# Shaping a nanobody against an N-acetyltransferase domain

The target is the N-acetyltransferase domain of amino-acid acetyltransferase from *Neisseria meningitidis* serogroup A / serotype 4A: VSIRQAHSGDIPHIAALIRPLEEQGILLHRSREYLENHISEFSILEHDGNLYGCAALKTFAEADCGEIACLAVSPQAQDGGYGERLLAHIIDKARGIGISRLFALSTNTGEWFAERGFQTASEDELPETRRKDYRSNGRNSHILVRRLHR

The starting binder is a 125-residue nanobody: DVQLVESGGGLVNPGGSLRLSCAASGRTFSEYIMGWFRQAPGKEREFVVAISWRGRTYDAVSLEGRFTISRDNAKNTVYLQINSLRPEDTAVYYCASVLGYVGVRPSIPSYVNYWGQGTLVTVSS

Predicted starting complex, target first:
């Protein structure tokens, strides 16, 4: 099992992985065009050439802020700690670029993040552009933050 | 659109065994953790057991191994084997399907995506 930077060739597999979660409202829909334009944000988890998971690290003008997004593990692979491995990878990546506050926004999975070192945060703690997006779309996601140490 | 149809309920003697079946139709069975809940008269629906596509089981600790789940992915069917039946096992048993994703809690009823109609198991006293 390994985790690596995604590239354009992974897009069909990422799209297939996240589709069931999008249909159930667990993840926001991401078009093919979105994935093409943001593929550099994604890391993938693979084993023996099969993609089993992905996660994205979003960055902001506030250089100390980041967001873990689009965390997904294949339903067939639920049980191996793969979500935790992806989270650890994103945290390491965030530390490496100077992020000290890593956000997660979730409607259904806040407890999973809370068990893993995230704490409830208010919308006022979000980076400015993300806060504006949050207020404007009205989804009322649970906001969590994990403070990272070097 | 997932439809779940339970079968195998009925009247049984204490100490007996019973096997419930749940046939799933509709969407891809491989995306779902399949499970069983039960609801006794006057009580809340409670988790019994669940099984993932890969065969990982999630068990209610209080039931101490008397309930065994299995799944036949080729037939889109899940089974619940109930052994050493007791009068307190009398309940309506519900098949449930829960989409597998990071952070899912298949033992919590609000996470269930689709429910069966239920099958009654009565254990004579």
């Amino acid at each position: 099992v390994s985790i690596r930077q995604a590239h354009s060739g992974d897009i069909p597999h990422i799209a297939a992985l996240i589709r069931p979660l999008e249909e159930q409202g667990i993840l926001l829909h991401r078009s093919r065009e979105y994935l093409e334009n943001h593929i550099s944000e994604f890391s993938i988890l693979e084993h023996d050439g099969n993609l089993y998971g992905c996660a994205a690290l979003k960055t902001f003008a506030e250089a100390d802020c980041g967001e873990i997004a689009c965390l997904a593990v294949s339903p067939q692979a639920q049980d191996g700690g793969y979500g935790e491995r992806l989270l650890a990878h994103i945290i390491d990546k965030a530390r490496g670029i100077g992020i000290s506050r890593l956000f997660a926004l979730s409607t259904n999975t806040g407890e999973w993040f809370a068990e893993r070192g995230f704490q409830t945060a208010s919308e006022d703690e979000l980076p400015e552009t993300r806060r504006k997006d949050y207020r404007s779309n009205g989804r009322n996601s649970h906001i969590l933050v994990r403070r990272l140490h070097r | 659109d997932v439809q779940l149809v339970e079968s195998g309920g009925g009247l049984v003697n204490p100490g007996g065994s019973l096997r419930l079946s749940c046939a799933a139709s509709g969407r891809t069975f491989s995306e779902y953790i399949m499970g069983w809940f039960r609801q006794a008269p006057g009580k809340e629906r409670e988790f019994v057991v669940a099984i993932s596509w890969r065969g990982r089981t999630y068990d209610a600790v209080s039931l101490e191994g008397r309930f065994t789940i299995s799944r036949d992915n080729a037939k889109n069917t899940v089974y619940l084997q109930i052994n050493s039946l007791r009068p307190e096992d009398t309940a309506v048993y519900y098949c449930a399907s829960v989409l597998g994703y990071v952070g899912v809690r298949p033992s919590i009823p609000s996470y269930v995506n689709y429910w069966g109609q239920g099958t009654l198991v009565t254990v004579s006293s």

Numbering runs sequentially along each chain, without an antibody scheme. All structures and binding effects here are model predictions, and experiments might show something different.

The target site combines a helical patch at P20–Q24, a loop spanning L71–D79, and the stretch T107–W112. The nanobody's third binding loop, CDR3, touches all three through residues including L99, Y101 and V102. CDR1 and CDR2 meet target Q76, while binder R27 and R105 form salt bridges with target E23 and E111, respectively.

Each design makes several substitutions in the reference, the best design so far, so explanations for any single residue are inferences. Substituted residues always belong to the binder, and their contact partners to the target.

## CDR2, CDR3 and the target loop around Q76

Q: What does E31D + W53L + R54K do? E31 rests on target P20, and W53 and R54 both lie against Q76.

A: Predicted affinity is far lower, and the nanobody has no reliable placement. Charges are preserved, so shorter or differently shaped side chains may be responsible.

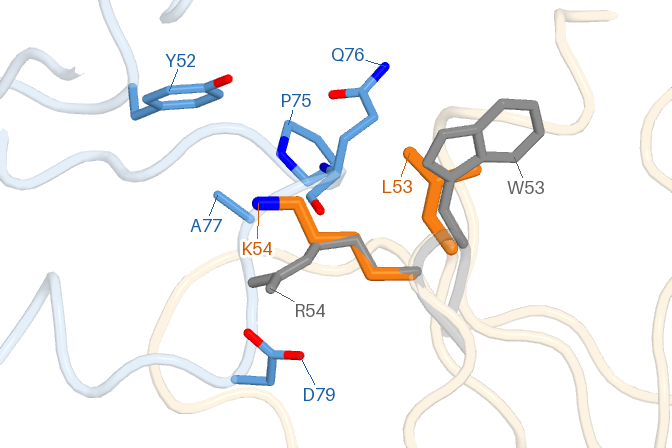
R54K and W53L overlaid on the reference pose near target P75, Q76 and D79, with old side chains gray, new ones orange and target residues blue. Only one of the repeated predictions is pictured each time, with dashes for its possible hydrogen bonds; the description keeps to bonds found in a majority of the models.

Q: How about L99H + G103W + Y111N? L99 contacts target L21 and Q24, G103 grazes T109 and W112, and Y111 hydrogen-bonds to the N108 backbone.

A: This is expected to hurt badly, and no convincing complex forms. Tryptophan may not fit where glycine sits, and asparagine may fall short of tyrosine's hydrogen bond.

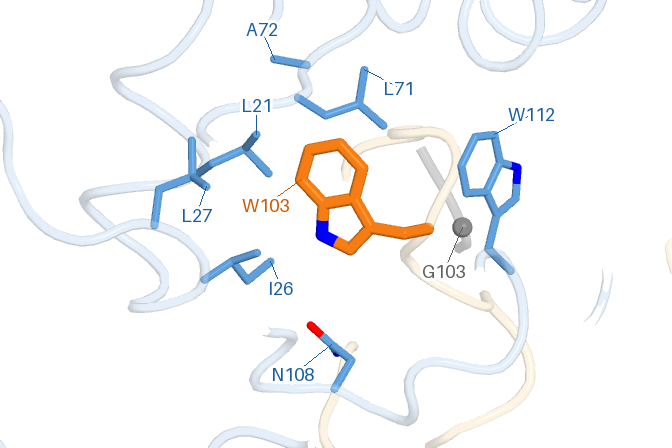
G103W with target L21, I26, L71 and W112.

Q: What follows from W53L + G100W + Y101F? W53 lies against target Q76, G100 only brushes L21, P75 and Q78, and Y101 contacts L21, I26 and T109.

A: The modelled interaction gets stronger, and this design becomes the reference. W100 spreads across target V73, S74, P75 and Q78, while F101 meets I26, N108 and T109. Target Q78 gains hydrogen bonds from binder S52 and the L53 backbone, plus packing from R54. Binder R105 adds packing against E111, though E31 leaves P20. The likeliest benefit is the broad tryptophan ring covering surface that glycine leaves bare.

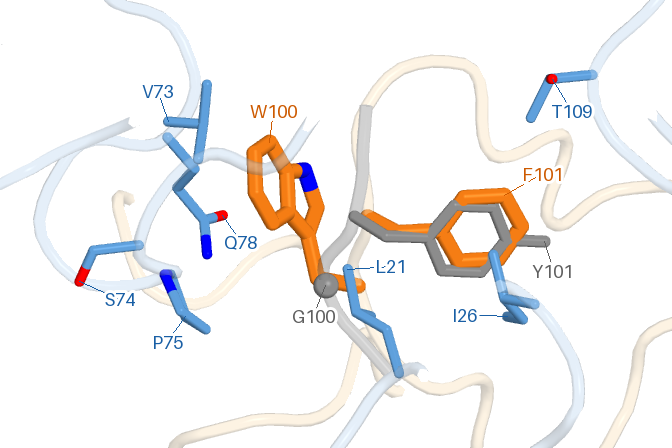
Y101F and G100W beside target I26, V73, P75, Q78 and T109.

Q: Where does R56H + F101P + G103N lead? R56 makes a salt bridge and packs with target D79, F101 contacts I26, N108 and T109, and G103 skims N108, T109 and W112.

A: It gives a much poorer predicted binder with an uncertain position. Proline removes an aromatic ring and may bend CDR3, while mostly neutral histidine is an unlikely replacement in a salt bridge.

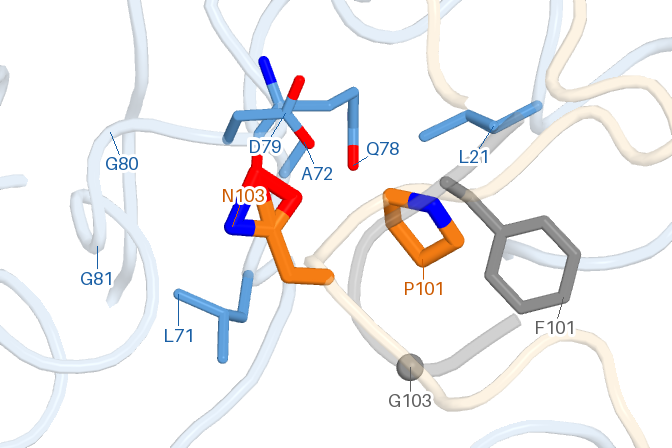
F101P and G103N with target L21, L71, Q78 and D79.

Q: What happens with E31D + L53S + N113S? E31 now lacks a steady partner, the L53 backbone hydrogen-bonds to target Q78, and N113 hydrogen-bonds to Q24.

A: Predicted affinity is higher, and all three substitutions enter the reference. D31 settles against P75, S113 keeps the Q24 bond, and S53 only grazes Q78. Binder S52 loses hydrogen bonds to Q78 and D79, and R56 loses its packing against D79. The P75 contact may help, but the contacts alone do not explain the gain.

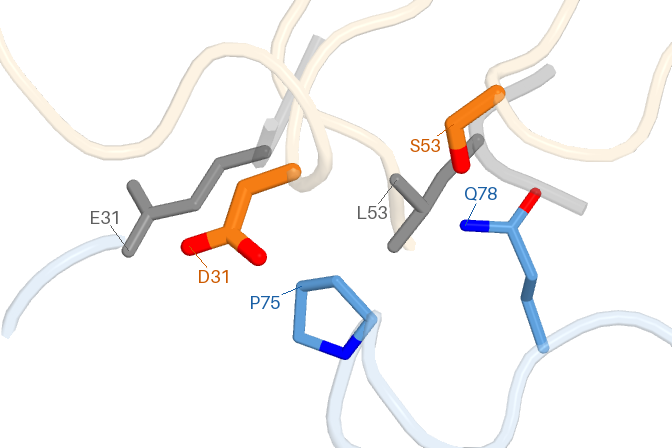
L53S and E31D next to target P75 and Q78.

## CDR3 and its neighbours, from target P20 to E111

Q: How does D31N + R54P + G103P fare? D31 touches target P75, R54 packs against Q78 and hydrogen-bonds to the Q76 and Q78 backbones, and G103 lies lightly by W112.

A: The set is predicted to be very harmful, leaving no dependable binding geometry. Proline cannot supply arginine's hydrogen bonds, and its constrained backbone could distort both CDR2 and CDR3.

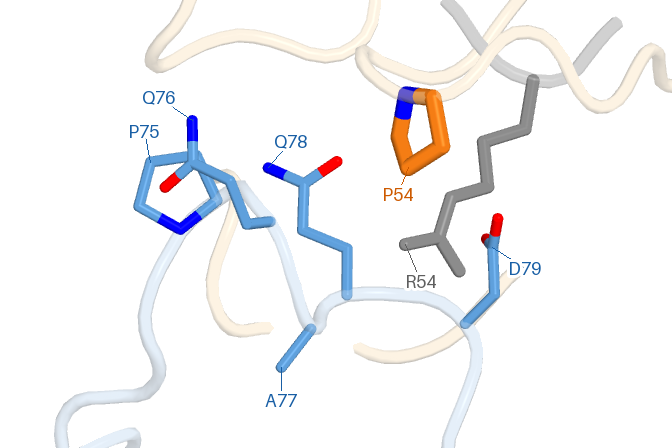
R54P with target Q76, Q78 and D79.

Q: What is the effect of L99I + R105K + S113F? L99 now rests on target P20, R105 pairs with E111, and S113 hydrogen-bonds to Q24.

A: The modelled interaction gets much weaker, with no clear docking position. Phenylalanine lacks serine's hydroxyl, and even the conservative substitutions change branching or reach in ways that may matter.

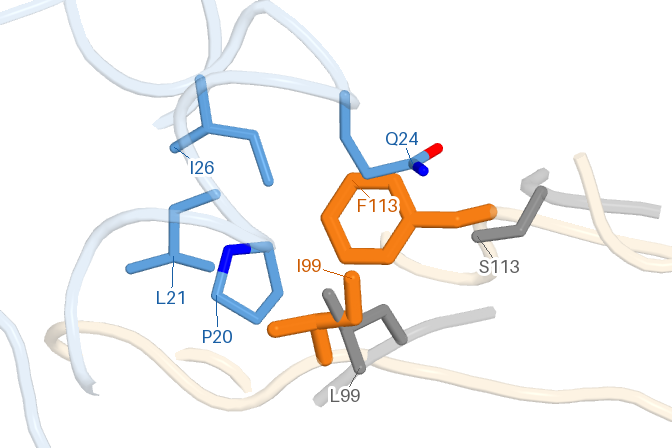
L99I and S113F with target P20, L21 and Q24.

Q: And D31V + W100S + F101M? D31 contacts target P75, W100 covers V73–P75 and Q78, and F101 meets I26, N108 and T109.

A: Predicted affinity drops steeply, and the complex is poorly defined. Removing both aromatic rings probably strips away much of CDR3's packing surface.

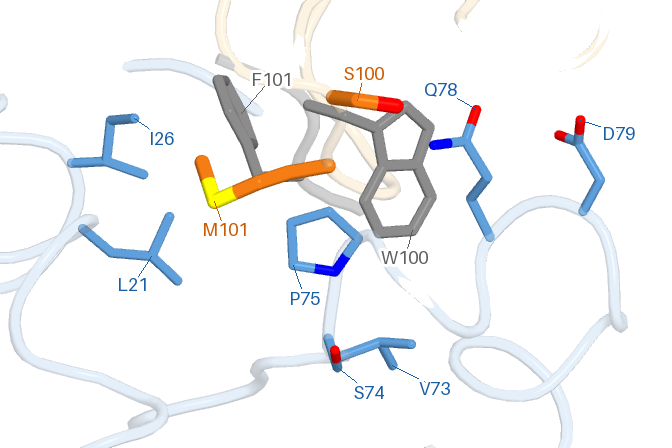
W100S and F101M overlaid on the reference pose near target I26, V73, P75 and Q78.

Q: What comes of R54S + L99G + W100G? R54 bonds to the target backbone at Q76 and Q78, L99 touches P20, and W100 lies across the loop around P75.

A: This is a far poorer predicted binder that cannot be placed with confidence. Adjacent glycines remove nonpolar surface and may loosen CDR3, while serine has little of arginine's reach.

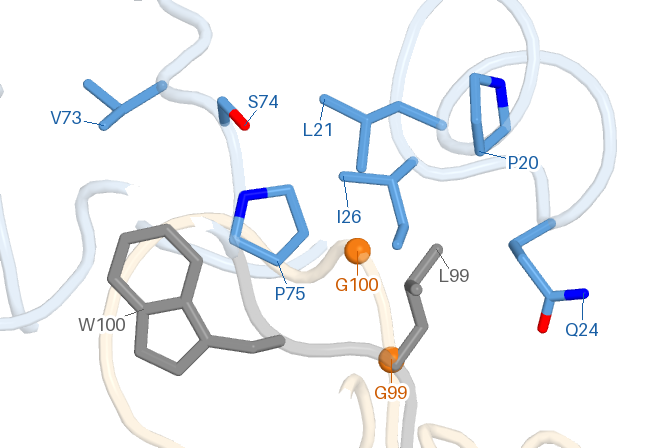
W100G and L99G overlaid on the reference pose beside target P20, L21, V73 and P75.

Q: What about D31Y + L99W + R105N? D31 sits against target P75, L99 against P20, and R105 forms the E111 salt bridge.

A: The combination is expected to hurt greatly. Yet Y31 contacts P75 and hydrogen-bonds to Q76, and W99 reaches P20, L21, Q24 and P75. Short, neutral N105 hardly reaches E111, suggesting that extra packing cannot repay the lost charge pair, although the larger rings may carry their own costs.

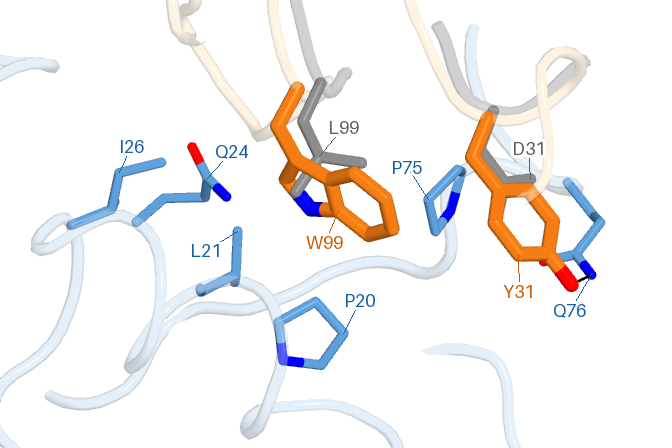
L99W and D31Y among target P20, Q24, P75 and Q76.

Q: How does R54Q + G103A + S113H compare? R54 bonds to the target's Q76 and Q78 backbones, G103 skims N108, T109 and W112, and S113 bonds to Q24.

A: Predicted affinity is much lower, and no trustworthy arrangement emerges. Even a methyl group may be unwelcome at 103, but the lost charge at 54 or added bulk at 113 could also contribute.

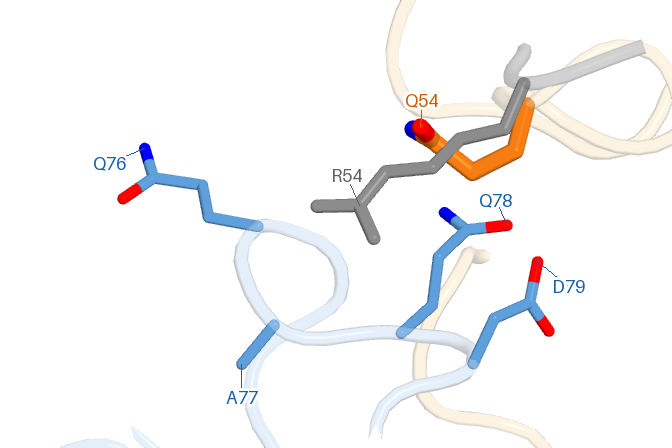
R54Q overlaid on the reference pose along target Q76–D79.

Q: What does S53W + W100G + S113N change? S53 grazes target Q78, W100 covers V73–P75 and Q78, and S113 bonds to Q24.

A: Restoring these starting residues makes the modelled interaction far weaker. W53 regains Q76, N113 holds Q24, and binder S30 and R56 recover contacts with Q76 and D79, respectively. However, G100 makes only glancing contact, and R54 stops packing against Q78. This supports an important role for W100.

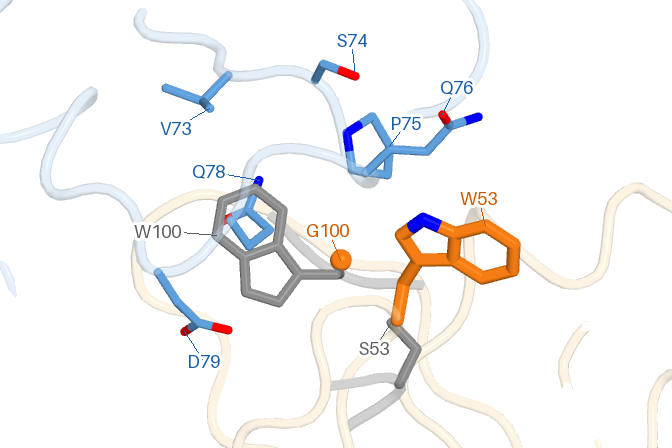
W100G and S53W beside target V73, P75, Q76 and Q78.

Q: What results from S53K + L99V + G103L? S53 lightly touches target Q78, L99 rests on P20, and G103 brushes N108, T109 and W112.

A: The substitutions are predicted to be severely harmful, and the binding mode is unresolved. Leucine could crowd the area around target W112, and the shorter valine may miss P20.

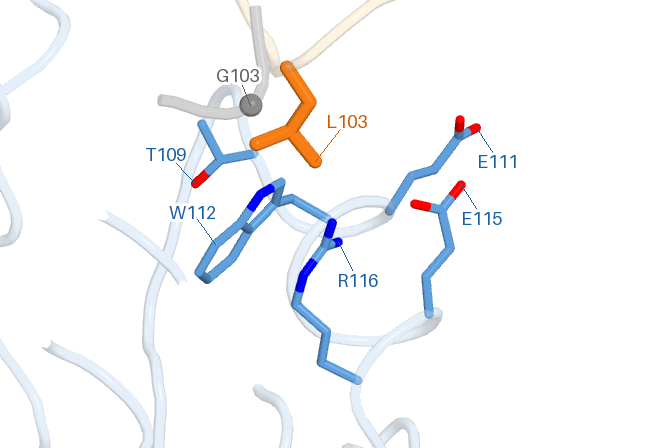
G103L overlaid on the reference pose near target T109, E111 and W112.

Q: And S53T + F101Y + G103N? S53 brushes target Q78, F101 contacts I26, N108 and T109, and G103 just reaches W112.

A: This is a much poorer predicted binder, again without a settled position. Tyrosine at 101 is compatible with the starting complex, so suspicion falls more on replacing G103.

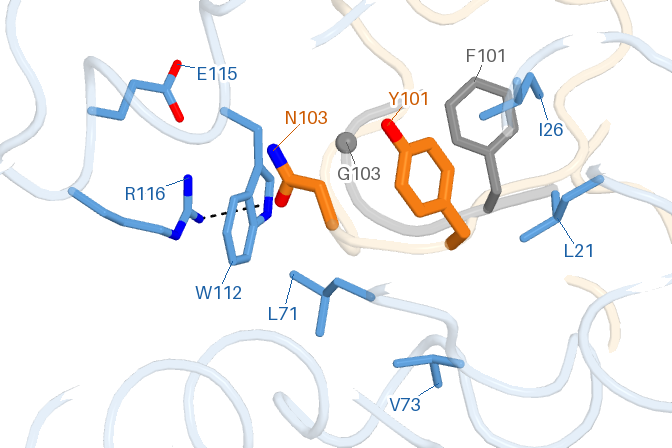
F101Y and G103N with target L21, I26, V73 and W112.

## The polar contacts of CDR1 and CDR2

Q: What does S30T + R54K + V98T do? S30 grazes target Q78, R54 bonds to the Q76 and Q78 backbones, and V98 has no consistent target partner.

A: It is expected to help, and becomes the reference. K54 keeps the Q76 backbone bond and packing against Q78, T30 still only grazes Q78, and T98 gains no partner. These contacts do not explain the improvement. R54K also appears in the much poorer first design, so either its context matters or its companions there are responsible.

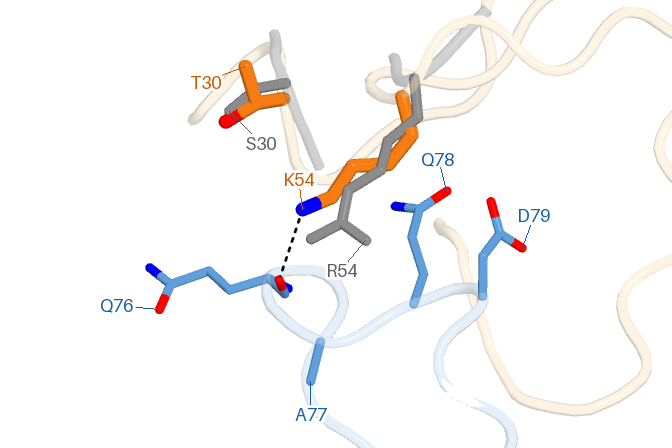
R54K and S30T alongside target Q76–D79.

Q: How does R27A + R56K + G103D turn out? R27 pairs with target E23, R56 scarcely contacts D79, and G103 skims N108, T109 and W112.

A: Predicted affinity is far lower, and the nanobody shifts. K56 gains a salt bridge to D79, but the E23 bridge disappears, as do the bond from binder K54 to Q76 and F101's contact with N108. D103 bonds to the backbone of target G81 while approaching negatively charged E84. Repulsion and lost contacts plausibly outweigh the gains.

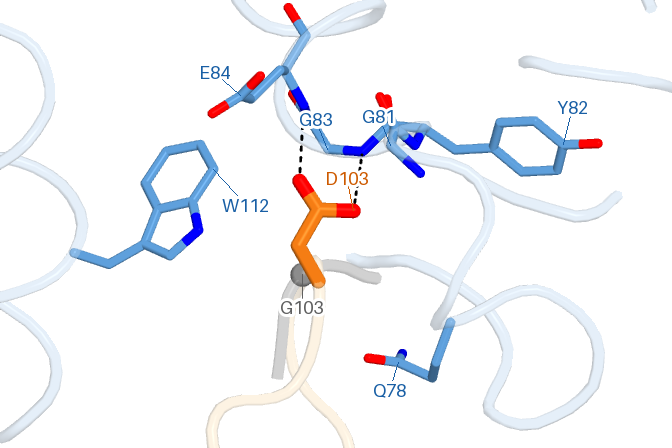
G103D near target G81, E84 and W112, with the reference binder overlaid on the new pose.

Q: What happens with K54Y + G103V + Y114H? K54 engages target Q76 and Q78, G103 lies lightly by T109 and W112, and Y114 just touches Q24.

A: The modelled interaction weakens sharply, with no credible placement. Branched valine may disturb a tight fit or a backbone shape that glycine allows, though the other substitutions could share the blame.

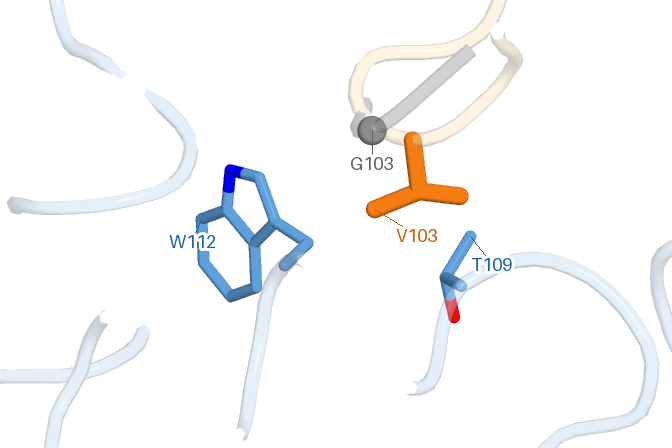
G103V overlaid on the reference pose by target T109 and W112.

## The whole interface

The best design carries S30T + E31D + W53S + R54K + V98T + G100W + Y101F + N113S. It is a far better predicted binder than the start, with a confidently modelled interface.

Its sequence is: DVQLVESGGGLVNPGGSLRLSCAASGRTFTDYIMGWFRQAPGKEREFVVAISSKGRTYDAVSLEGRFTISRDNAKNTVYLQINSLRPEDTAVYYCASTLWFVGVRPSIPSYVSYWGQGTLVTVSS

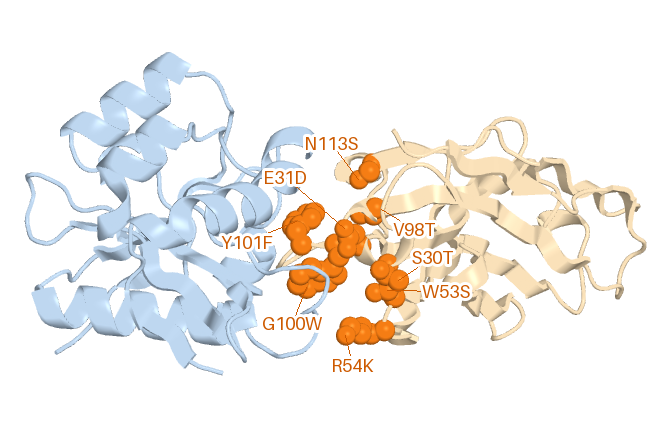
The whole complex, with the target pale blue, the binder pale orange and side chains that differ from the start as orange spheres.

The predictions favor a hydrophobic CDR3 centre: L99 against target P20 and Q24, a large aromatic W100 over V73–P75 and Q78, F101 against L21, I26, N108 and T109, and V102 (never varied) against V73, G83 and W112.

Around it, they favor positive R27 and R105 opposite target E23 and E111, and lysine or arginine at 54 bonding to the Q76 backbone. Small polar residues suit the edges, with D31 on target P75, S53 bonding to Q78 in this complex, and S113 to Q24. The longer binder Y111 reaches the N108 backbone.

They disfavor shrinking W100, placing proline in the contact loops, and trading the glutamate salt bridges for other contacts. They also argue for keeping G103: it hardly touches the target and is never changed alone, but every design that replaces it is a far poorer predicted binder.